Client: The target is a cupin type-2 domain-containing protein from Verrucomicrobiota: MAPFAQRKLHIDDLPWETWASPKGRFRGSSKELSISLGAKRNTPAGLGGHPFDLELGKLAPGECPCPFHSHAAQWELYVFLAGTGTVRTDAGDTPVGAGDGVLHPPAKAHQFTNTGATDLLYYLIADNPPVDHWHYPDSGKRGLREPRMFFRPHEADYWDGEE

The starting binder is: GPPDDDSDGDFSIEDLEIYIAAAEILIELYRRYRYGDDNDDIIEKVEALLAFLRAINDDAGGFFDSLISIAEQLLDALR

Backbone model:
């Protein structure tokens, strides 16, 4: 098999991709560095994905890119470049700004929001484990990558549905 | 149930619990592989997990296909 190609690009040559959740609560912009360097989107390492992914992220003031969540396997590293914001974990809220690095290991729920007055700019580096699943404490959902599904386990009364 | 393509392949709540347990086993086995742990022990555990998932997968409508594929890839990497 041919070896992987060496590749180079400049971040300014990539387009911003802007997105929003259906009701607009979650939104942001990103430049997908890893995909532009040849990684297959949403694909585990060894199936056309890279061992890690990298993106440049941008949040306008007040924007939050995703729900409070944890990964069973993935590690996430944020390197903040400009602006200010707030990182939420189970230990509480922590301010972040330019020069800060924030590491989220597996099983540690996290979220961040641009709580400042200017754009919050950051690199997100994540490994790309072949197996993962997700937990969303705010909604009580769990998520699977494949099959892609989200669900809530519910406690029930002993007699519920029996009579 | 009737002979159609949905009735023989539906997964259950137990299958979800099995999926998560199996995924966590695979996460740990991949971690051990990455850090150069005892390959023979990892192989034994991957083979046991594969046999178990394959035995229940048809009744679950292929719910475990992705985990089986990932376990097979790990086994190939170990050999």
């Amino acid at each position: 098999m041919a070896p992987f190609a060496q590749r180079k690009l400049h971040i300014d040559d990539l387009p911003w991709e802007t997105w929003a959740s259906p009701k607009g609560r979650f939104r942001g912009s990103s430049k997908e560095l890893s995909i532009s360097l040849g990684a297959k989107r949403n694909t585990p390492a060894g199936l056309g994905g890279h061992p890690f992914d990298l993106e440049l992220g941008k949040l306008a003031p007040g924007e939050c890119p995703c729900p409070f969540h944890s990964h069973a396997a993935q590690w996430e590293l944020y390197v903040f470049l400009a602006g200010t914001g707030t990182v939420r974990t189970d230990a509480g809220d922590t301010p972040v700004g330019a020069g800060d690095g924030v590491l989220h290991p597996p099983a540690k729920a996290h979220q961040f929001t641009n709580t400042g007055a200017t754009d919050l700019l950051y690199y997100l580096i994540a490994d790309n484990p072949p197996v993962d699943h997700w937990h969303y404490p705010d909604s009580g959902k769990r998520g699977l990558r494949e099959p892609r599904m989200f669900f809530r386990p519910h406690e029930a009364d002993y007699w519920d549905g029996e009579e | 149930g009737p002979p159609d393509d949905d009735s023989d392949g539906d997964f259950s709540i137990e299958d979800l619990e099995i999926y998560i347990a199996a995924a966590e086993i695979l996460i740990e086995l991949y971690r051990r592989y990455r850090y150069g742990d005892d390959n023979d022990d990892i192989i034994e555990k991957v083979e046991a997990l594969l046999a178990f998932l394959r035995a229940i997968n048809d009744d679950a409508g292929g719910f475990f296909d992705s985990l089986i594929s990932i376990a097979e890839q790990l086994l190939d990497a170990l050999r």

Consultant: All structures and binding effects discussed here are inferred by computation, not observed.

Client: What do D5E, D6S and D59G do to the binder's affinity for the target?

Consultant: Nothing meaningful; predicted affinity holds steady. Binder positions 5 and 6 lie in the opening loop and 59 in helix 2, and none keeps a steady target contact before or after. The pose shifts, but the parent sequence stays.

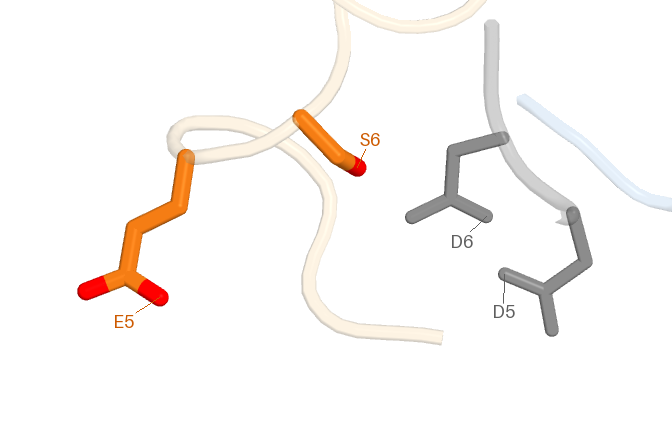
D5E and D6S, with the old binder laid onto the new pose; old side chains are gray, new ones orange and target residues blue, though none is close enough to appear here. These views use one predicted model apiece and draw its polar contacts as dashes; the discussion ignores those that don't recur across predictions.

Client: Should the mutant with I20E, R34V and S66M bind worse than the parent sequence?

Consultant: Yes, it is predicted to be far worse, with no reliable pose. In the parent, I20 on helix 1 rests against target R142 and F151, R34 grazes target D127, and S66 on helix 3 hydrogen-bonds to the backbone of target E146. Putting a charge in a nonpolar contact could be costly, as could losing the serine hydroxyl.

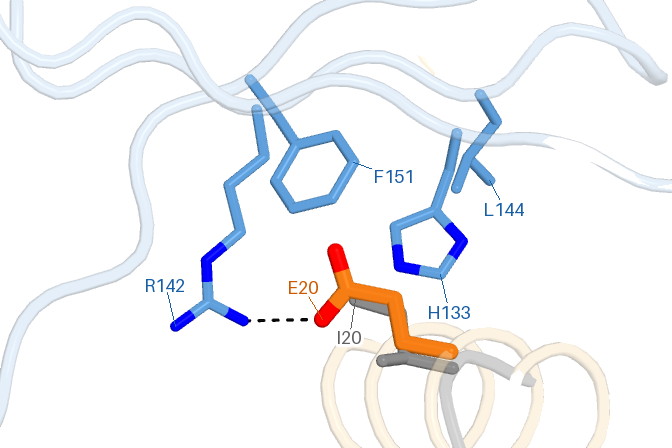
I20E beside target H133, R142, L144 and F151.

Client: Are E24M, L26F and I70Y together neutral for binding?

Consultant: No, they are predicted to be highly detrimental, and the binder finds no convincing placement. Its E24 hydrogen-bonds to target H133, which methionine is poorly suited to do. Its L26 and I70 both meet target V131, with I70 also against P130, so two aromatic rings may crowd that loop.

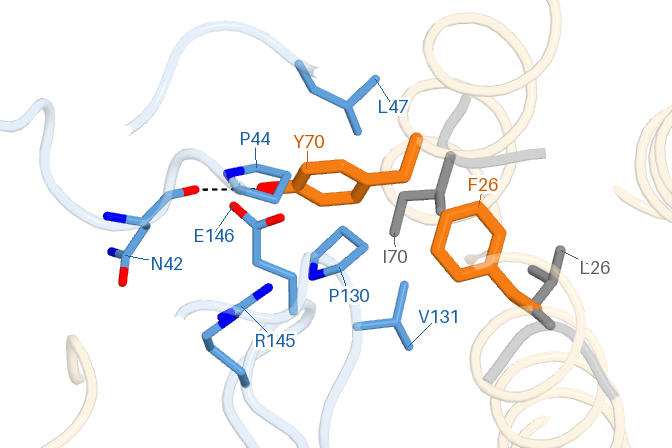
I70Y and L26F near target P44, L47, P130, V131 and E146.

Client: For binding, is the mutant with F11Y, I56N and Q73E an upgrade or a downgrade?

Consultant: A predicted upgrade, and it becomes the parent sequence. In the binder's loop, Y11 keeps the ring contact that F11 made with target M149. Position 56 in helix 2 has no steady contact either way, and 73 in helix 3 loses a faint one with target L47. Binder I20 gains packing against target H133, but the contacts don't reveal which change helps.

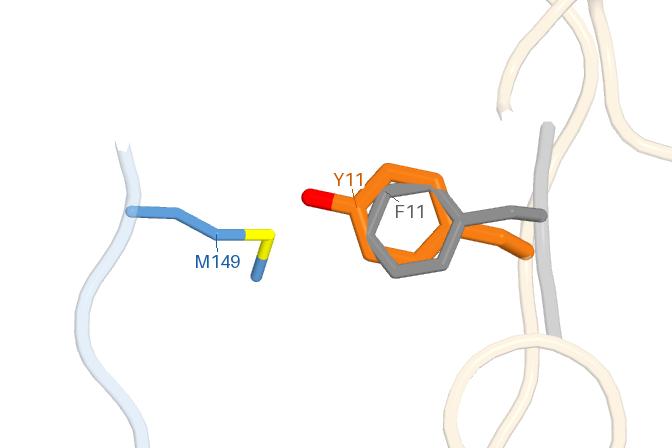
F11Y beside target M149.

Client: Would you expect I27L and S66Y to help the binder engage the target?

Consultant: No, they should hinder it. Binder I27 fits against target A72, A73 and V131, and leucine loses A72. Y66 gives up the hydrogen bond to the target's E146 backbone for one to the P130 backbone, and reaches P44. The pose shifts: binder L67 gains V131, while I20 loses H133 and L26 loses V131. The new contacts apparently don't repay the old ones.

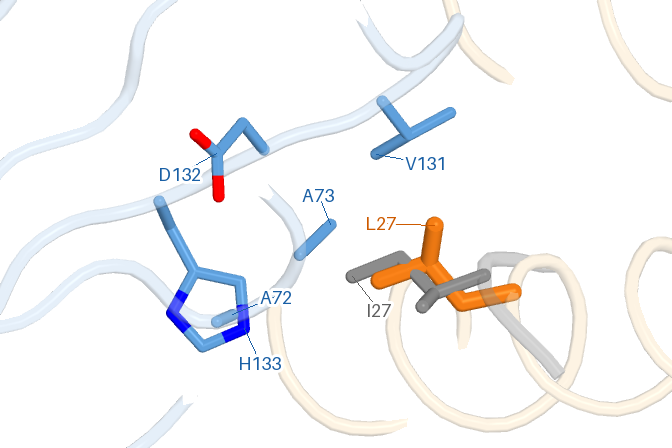
I27L among target A72, A73, V131, D132 and H133.

Client: What do I20V and L67Q do to affinity?

Consultant: They lower predicted affinity sharply, leaving no dependable pose. Binder I20 lies against target H133 in the parent, and valine may be too short to fill that space. L67 on helix 3 only brushes target V131, but a polar glutamine could disturb that nonpolar spot or the binder's own packing.

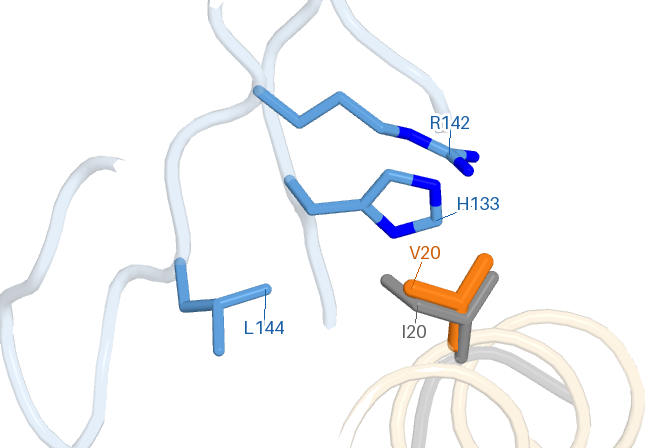
I20V near target H133, R142 and L144.

Client: Should the Y19L, I27K and I70L mutant bind worse than the parent sequence?

Consultant: Yes, far worse by prediction, and its placement is uncertain. Binder Y19 on helix 1 covers target L144 and P147 and hydrogen-bonds to the E146 backbone, a bond leucine's side chain cannot make. Lysine at 27 brings charge to the target's nonpolar A72, A73 and V131. Either seems more disruptive than the conservative swap at 70, beside target P130 and V131.

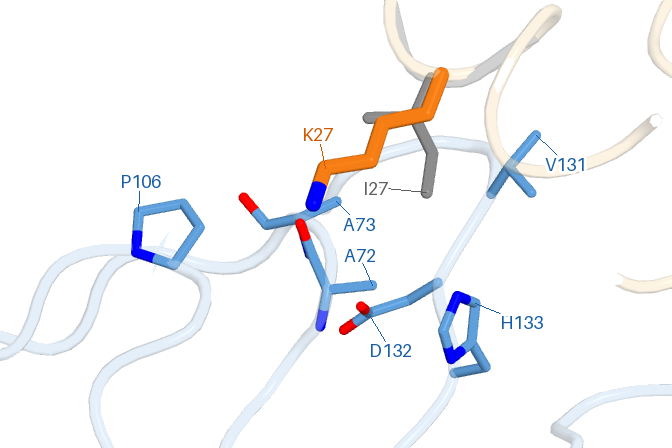
I27K laid onto the parent's pose, near target A72, A73, V131 and H133.

Client: Is the combination of Y19M, E24L and F63V neutral?

Consultant: No, it is computed to be very detrimental, with no trustworthy pose. It removes the binder side chains that hydrogen-bond to target E146 and H133. It also shrinks F63, which lies against target L144, P147 and M149 from helix 3. Losing both polar anchors is a plausible cause, though the changes can't be separated.

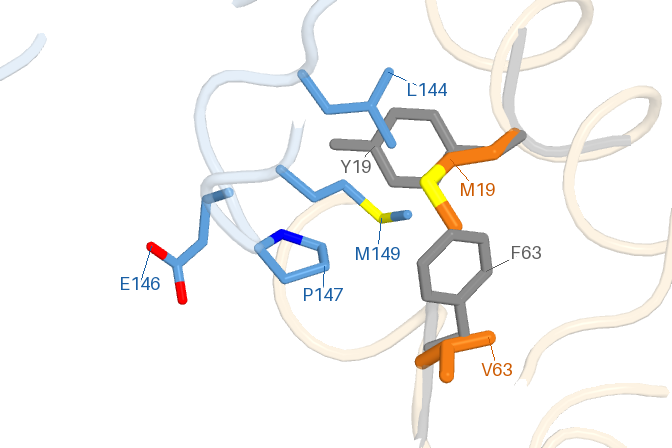
Y19M and F63V laid onto the parent's pose, with target L144, E146, P147 and M149.

Client: Is the A23S, Y30F and F63W mutant an upgrade or a downgrade?

Consultant: A downgrade in predicted binding. On helix 1, S23 skims target V131 and H133 as alanine did, and F30 keeps target P130 while adding V131. W63 touches the same residues as F63, but binder L16 loses target M149. The larger ring may be crowding its neighbour, though the contacts explain little here.

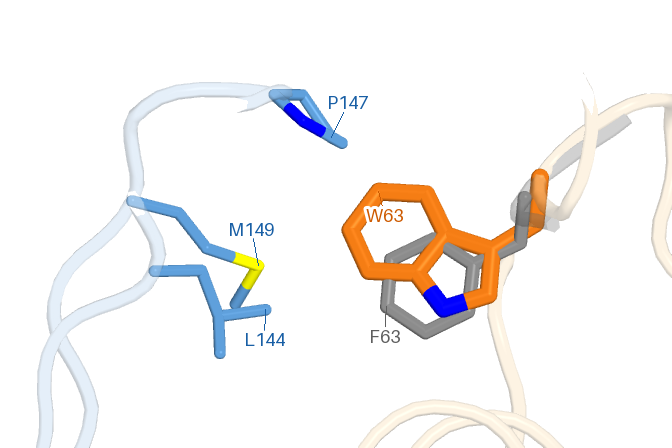
F63W against target L144, P147 and M149.

Client: Would you expect E24K, I27Y and R34G to help engagement?

Consultant: No, they should hinder it badly, and no clear pose emerges. Lysine reverses the charge facing target H133, and tyrosine may be too big for the space isoleucine occupies by target A72, A73 and V131. Glycine removes a slight contact with target D127 and may loosen helix 1.

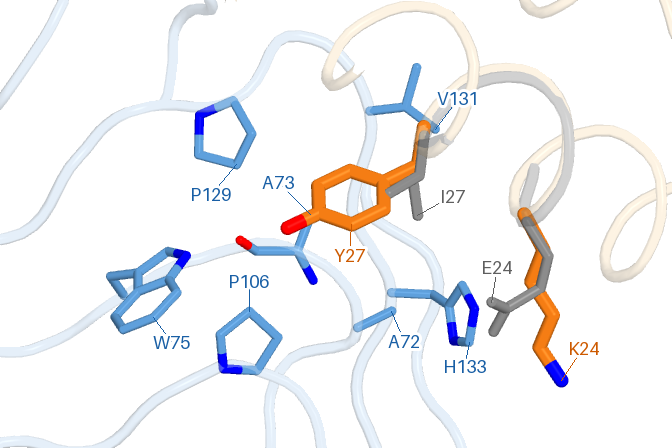
I27Y and E24K laid onto the parent's pose, near target A72, A73, V131 and H133.

Client: What do I20Y, A23L and E24Y do to affinity?

Consultant: They lower it greatly in the prediction, and the pose becomes unreliable. All three binder positions face target H133: I20 leans on it, A23 sits just off it and V131, and E24 hydrogen-bonds to it. Enlarging them all probably keeps helix 1 from lying close.

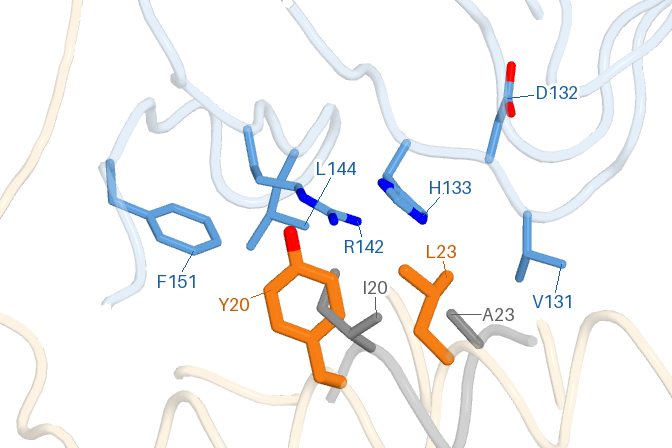
I20Y and A23L near target V131, H133, R142, L144 and F151.

Client: Should A23F, E24Q and L26I bind worse than the parent sequence?

Consultant: Yes, the expected binding is much worse, without a credible pose. Glutamine could still hydrogen-bond to target H133, though it lacks the charge, and isoleucine reshapes the contact with target V131. I suspect phenylalanine at 23, where alanine's light contact may reflect a narrow gap, but that change isn't isolated.

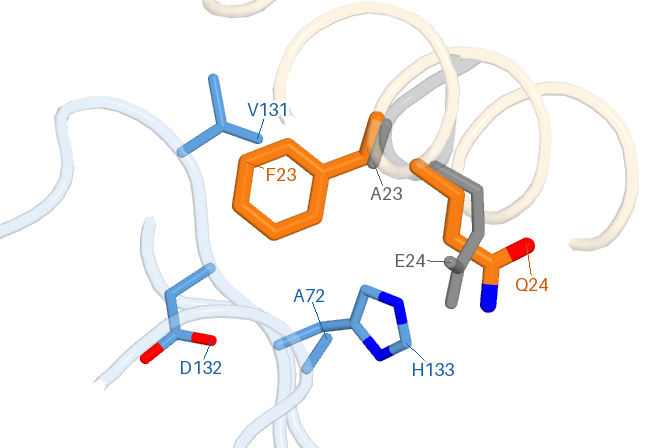
A23F and E24Q laid onto the parent's pose, with target A72, V131, D132 and H133.

Client: Are D6S, I13Q and F63I neutral as far as binding goes?

Consultant: No, they are predicted to be beneficial, and all three enter the parent sequence. S6 still has no steady contact. On helix 1, Q13 reaches target P153, whereas isoleucine had no lasting partner. I63 keeps target P147 but gives up L144 and M149, so a broad aromatic contact appears unnecessary there.

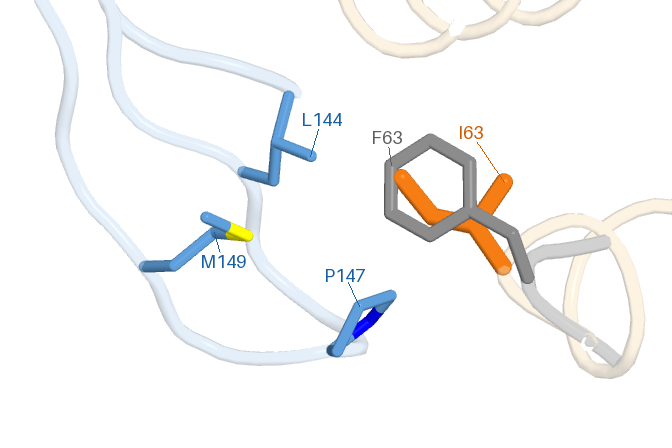
F63I near target L144, P147 and M149.

Client: Is the G1R, E24D and E73Q mutant an upgrade or a downgrade?

Consultant: An upgrade by prediction, and it is the new parent sequence. Binder D24 keeps the charge and the hydrogen bond to target H133, while losing glutamate's packing against it. The shorter acid may hold that bond with less flexibility. R1, like glycine, has no steady contact in this model, and restoring Q73 returns a slight touch on target L47. The source of the gain is unclear.

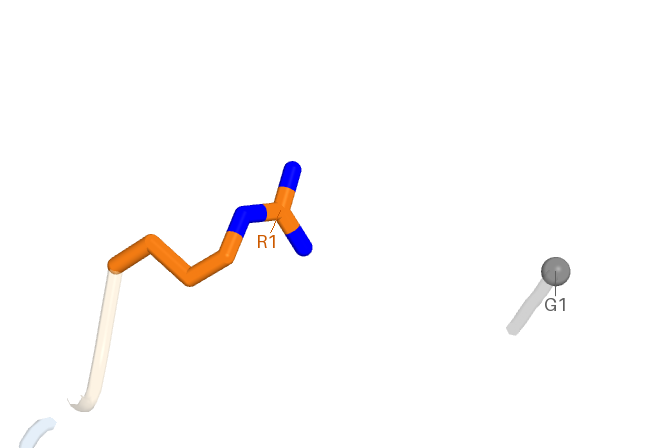
G1R, with the old binder laid onto the new pose and no target residue close enough to draw.

Client: Would you expect I70L and Q73L to help engagement?

Consultant: No, predicted engagement seems unaffected, so the parent sequence stays. L70 retains target P130 and V131 and adds L47. L73 trades a faint contact with L47 for packing on target G46, and binder Y30 gains V131. Extra nonpolar contact here seems to buy little. It also suggests I70L was not the main problem when combined with Y19L and I27K.

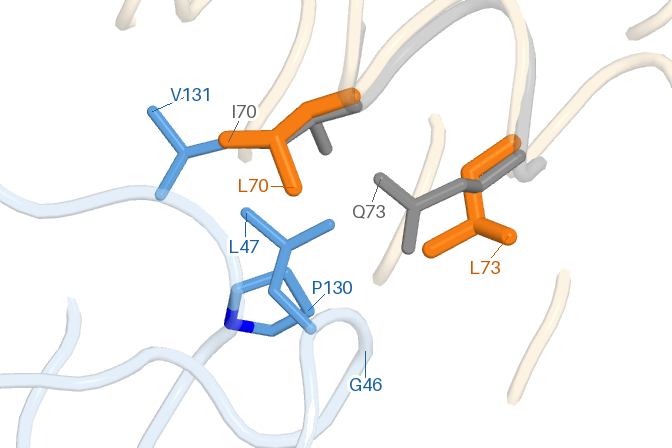
I70L and Q73L with target G46, L47, P130 and V131.

Client: What do E17L and I70S do to affinity?

Consultant: They raise predicted affinity, and both are kept. Binder E17 on helix 1 had no steady contact, whereas leucine settles against target F151, a suitably nonpolar partner. S70 exchanges packing on target P130 and V131 for a hydrogen bond to the P130 backbone. Either or both could supply the gain.

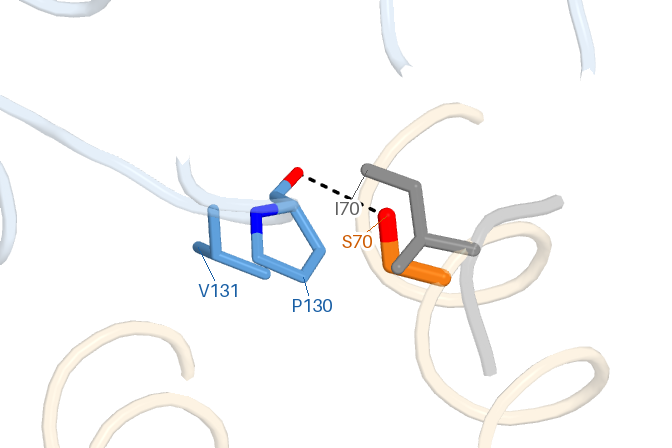
I70S beside target P130 and V131.

Client: Which design is best overall?

Consultant: That last mutant, which has a confidently modelled interface and is predicted to bind far better than the start. It carries G1R, D6S, F11Y, I13Q, E17L, E24D, I56N, F63I and I70S: RPPDDSSDGDYSQEDLLIYIAAADILIELYRRYRYGDDNDDIIEKVEALLAFLRANNDDAGGIFDSLISSAEQLLDALR

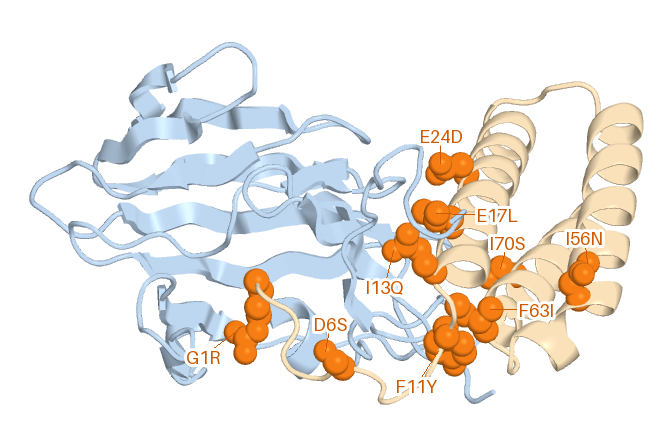
The final complex, with the target pale blue, the binder pale orange and side chains that differ from the start as orange spheres.

Client: What does this target want from a binder?

Consultant: The predictions favor a close-fitting helix 1. Nonpolar L16, L17 and I20 cover target F151, with I20 also meeting R142 and L144, while L26, I27 and Y30 cover the patch formed by target A72, A73, P130 and V131. Position 23 seems best kept small. Helix 3 adds aliphatic I63 against target P147 and L67 against V131.

The favored polar contacts are Y19 and S66 to the target's E146 backbone, S70 to its P130 backbone, Q13 to H154, and an acid at 24 to H133. In the final model the binder's opening loop also contributes: Y11 lies on target P147 and M149, positions 3, 5 and 7 hydrogen-bond through their backbones to target R148, and R1 pairs with target E32, although near the like-charged R41.

The predictions disfavor charge at binder positions 20 and 27, bulk at 23, 27 and 66, and losing the tyrosine at 19 or the acid at 24. Since every mutant combines changes, these preferences remain inferences.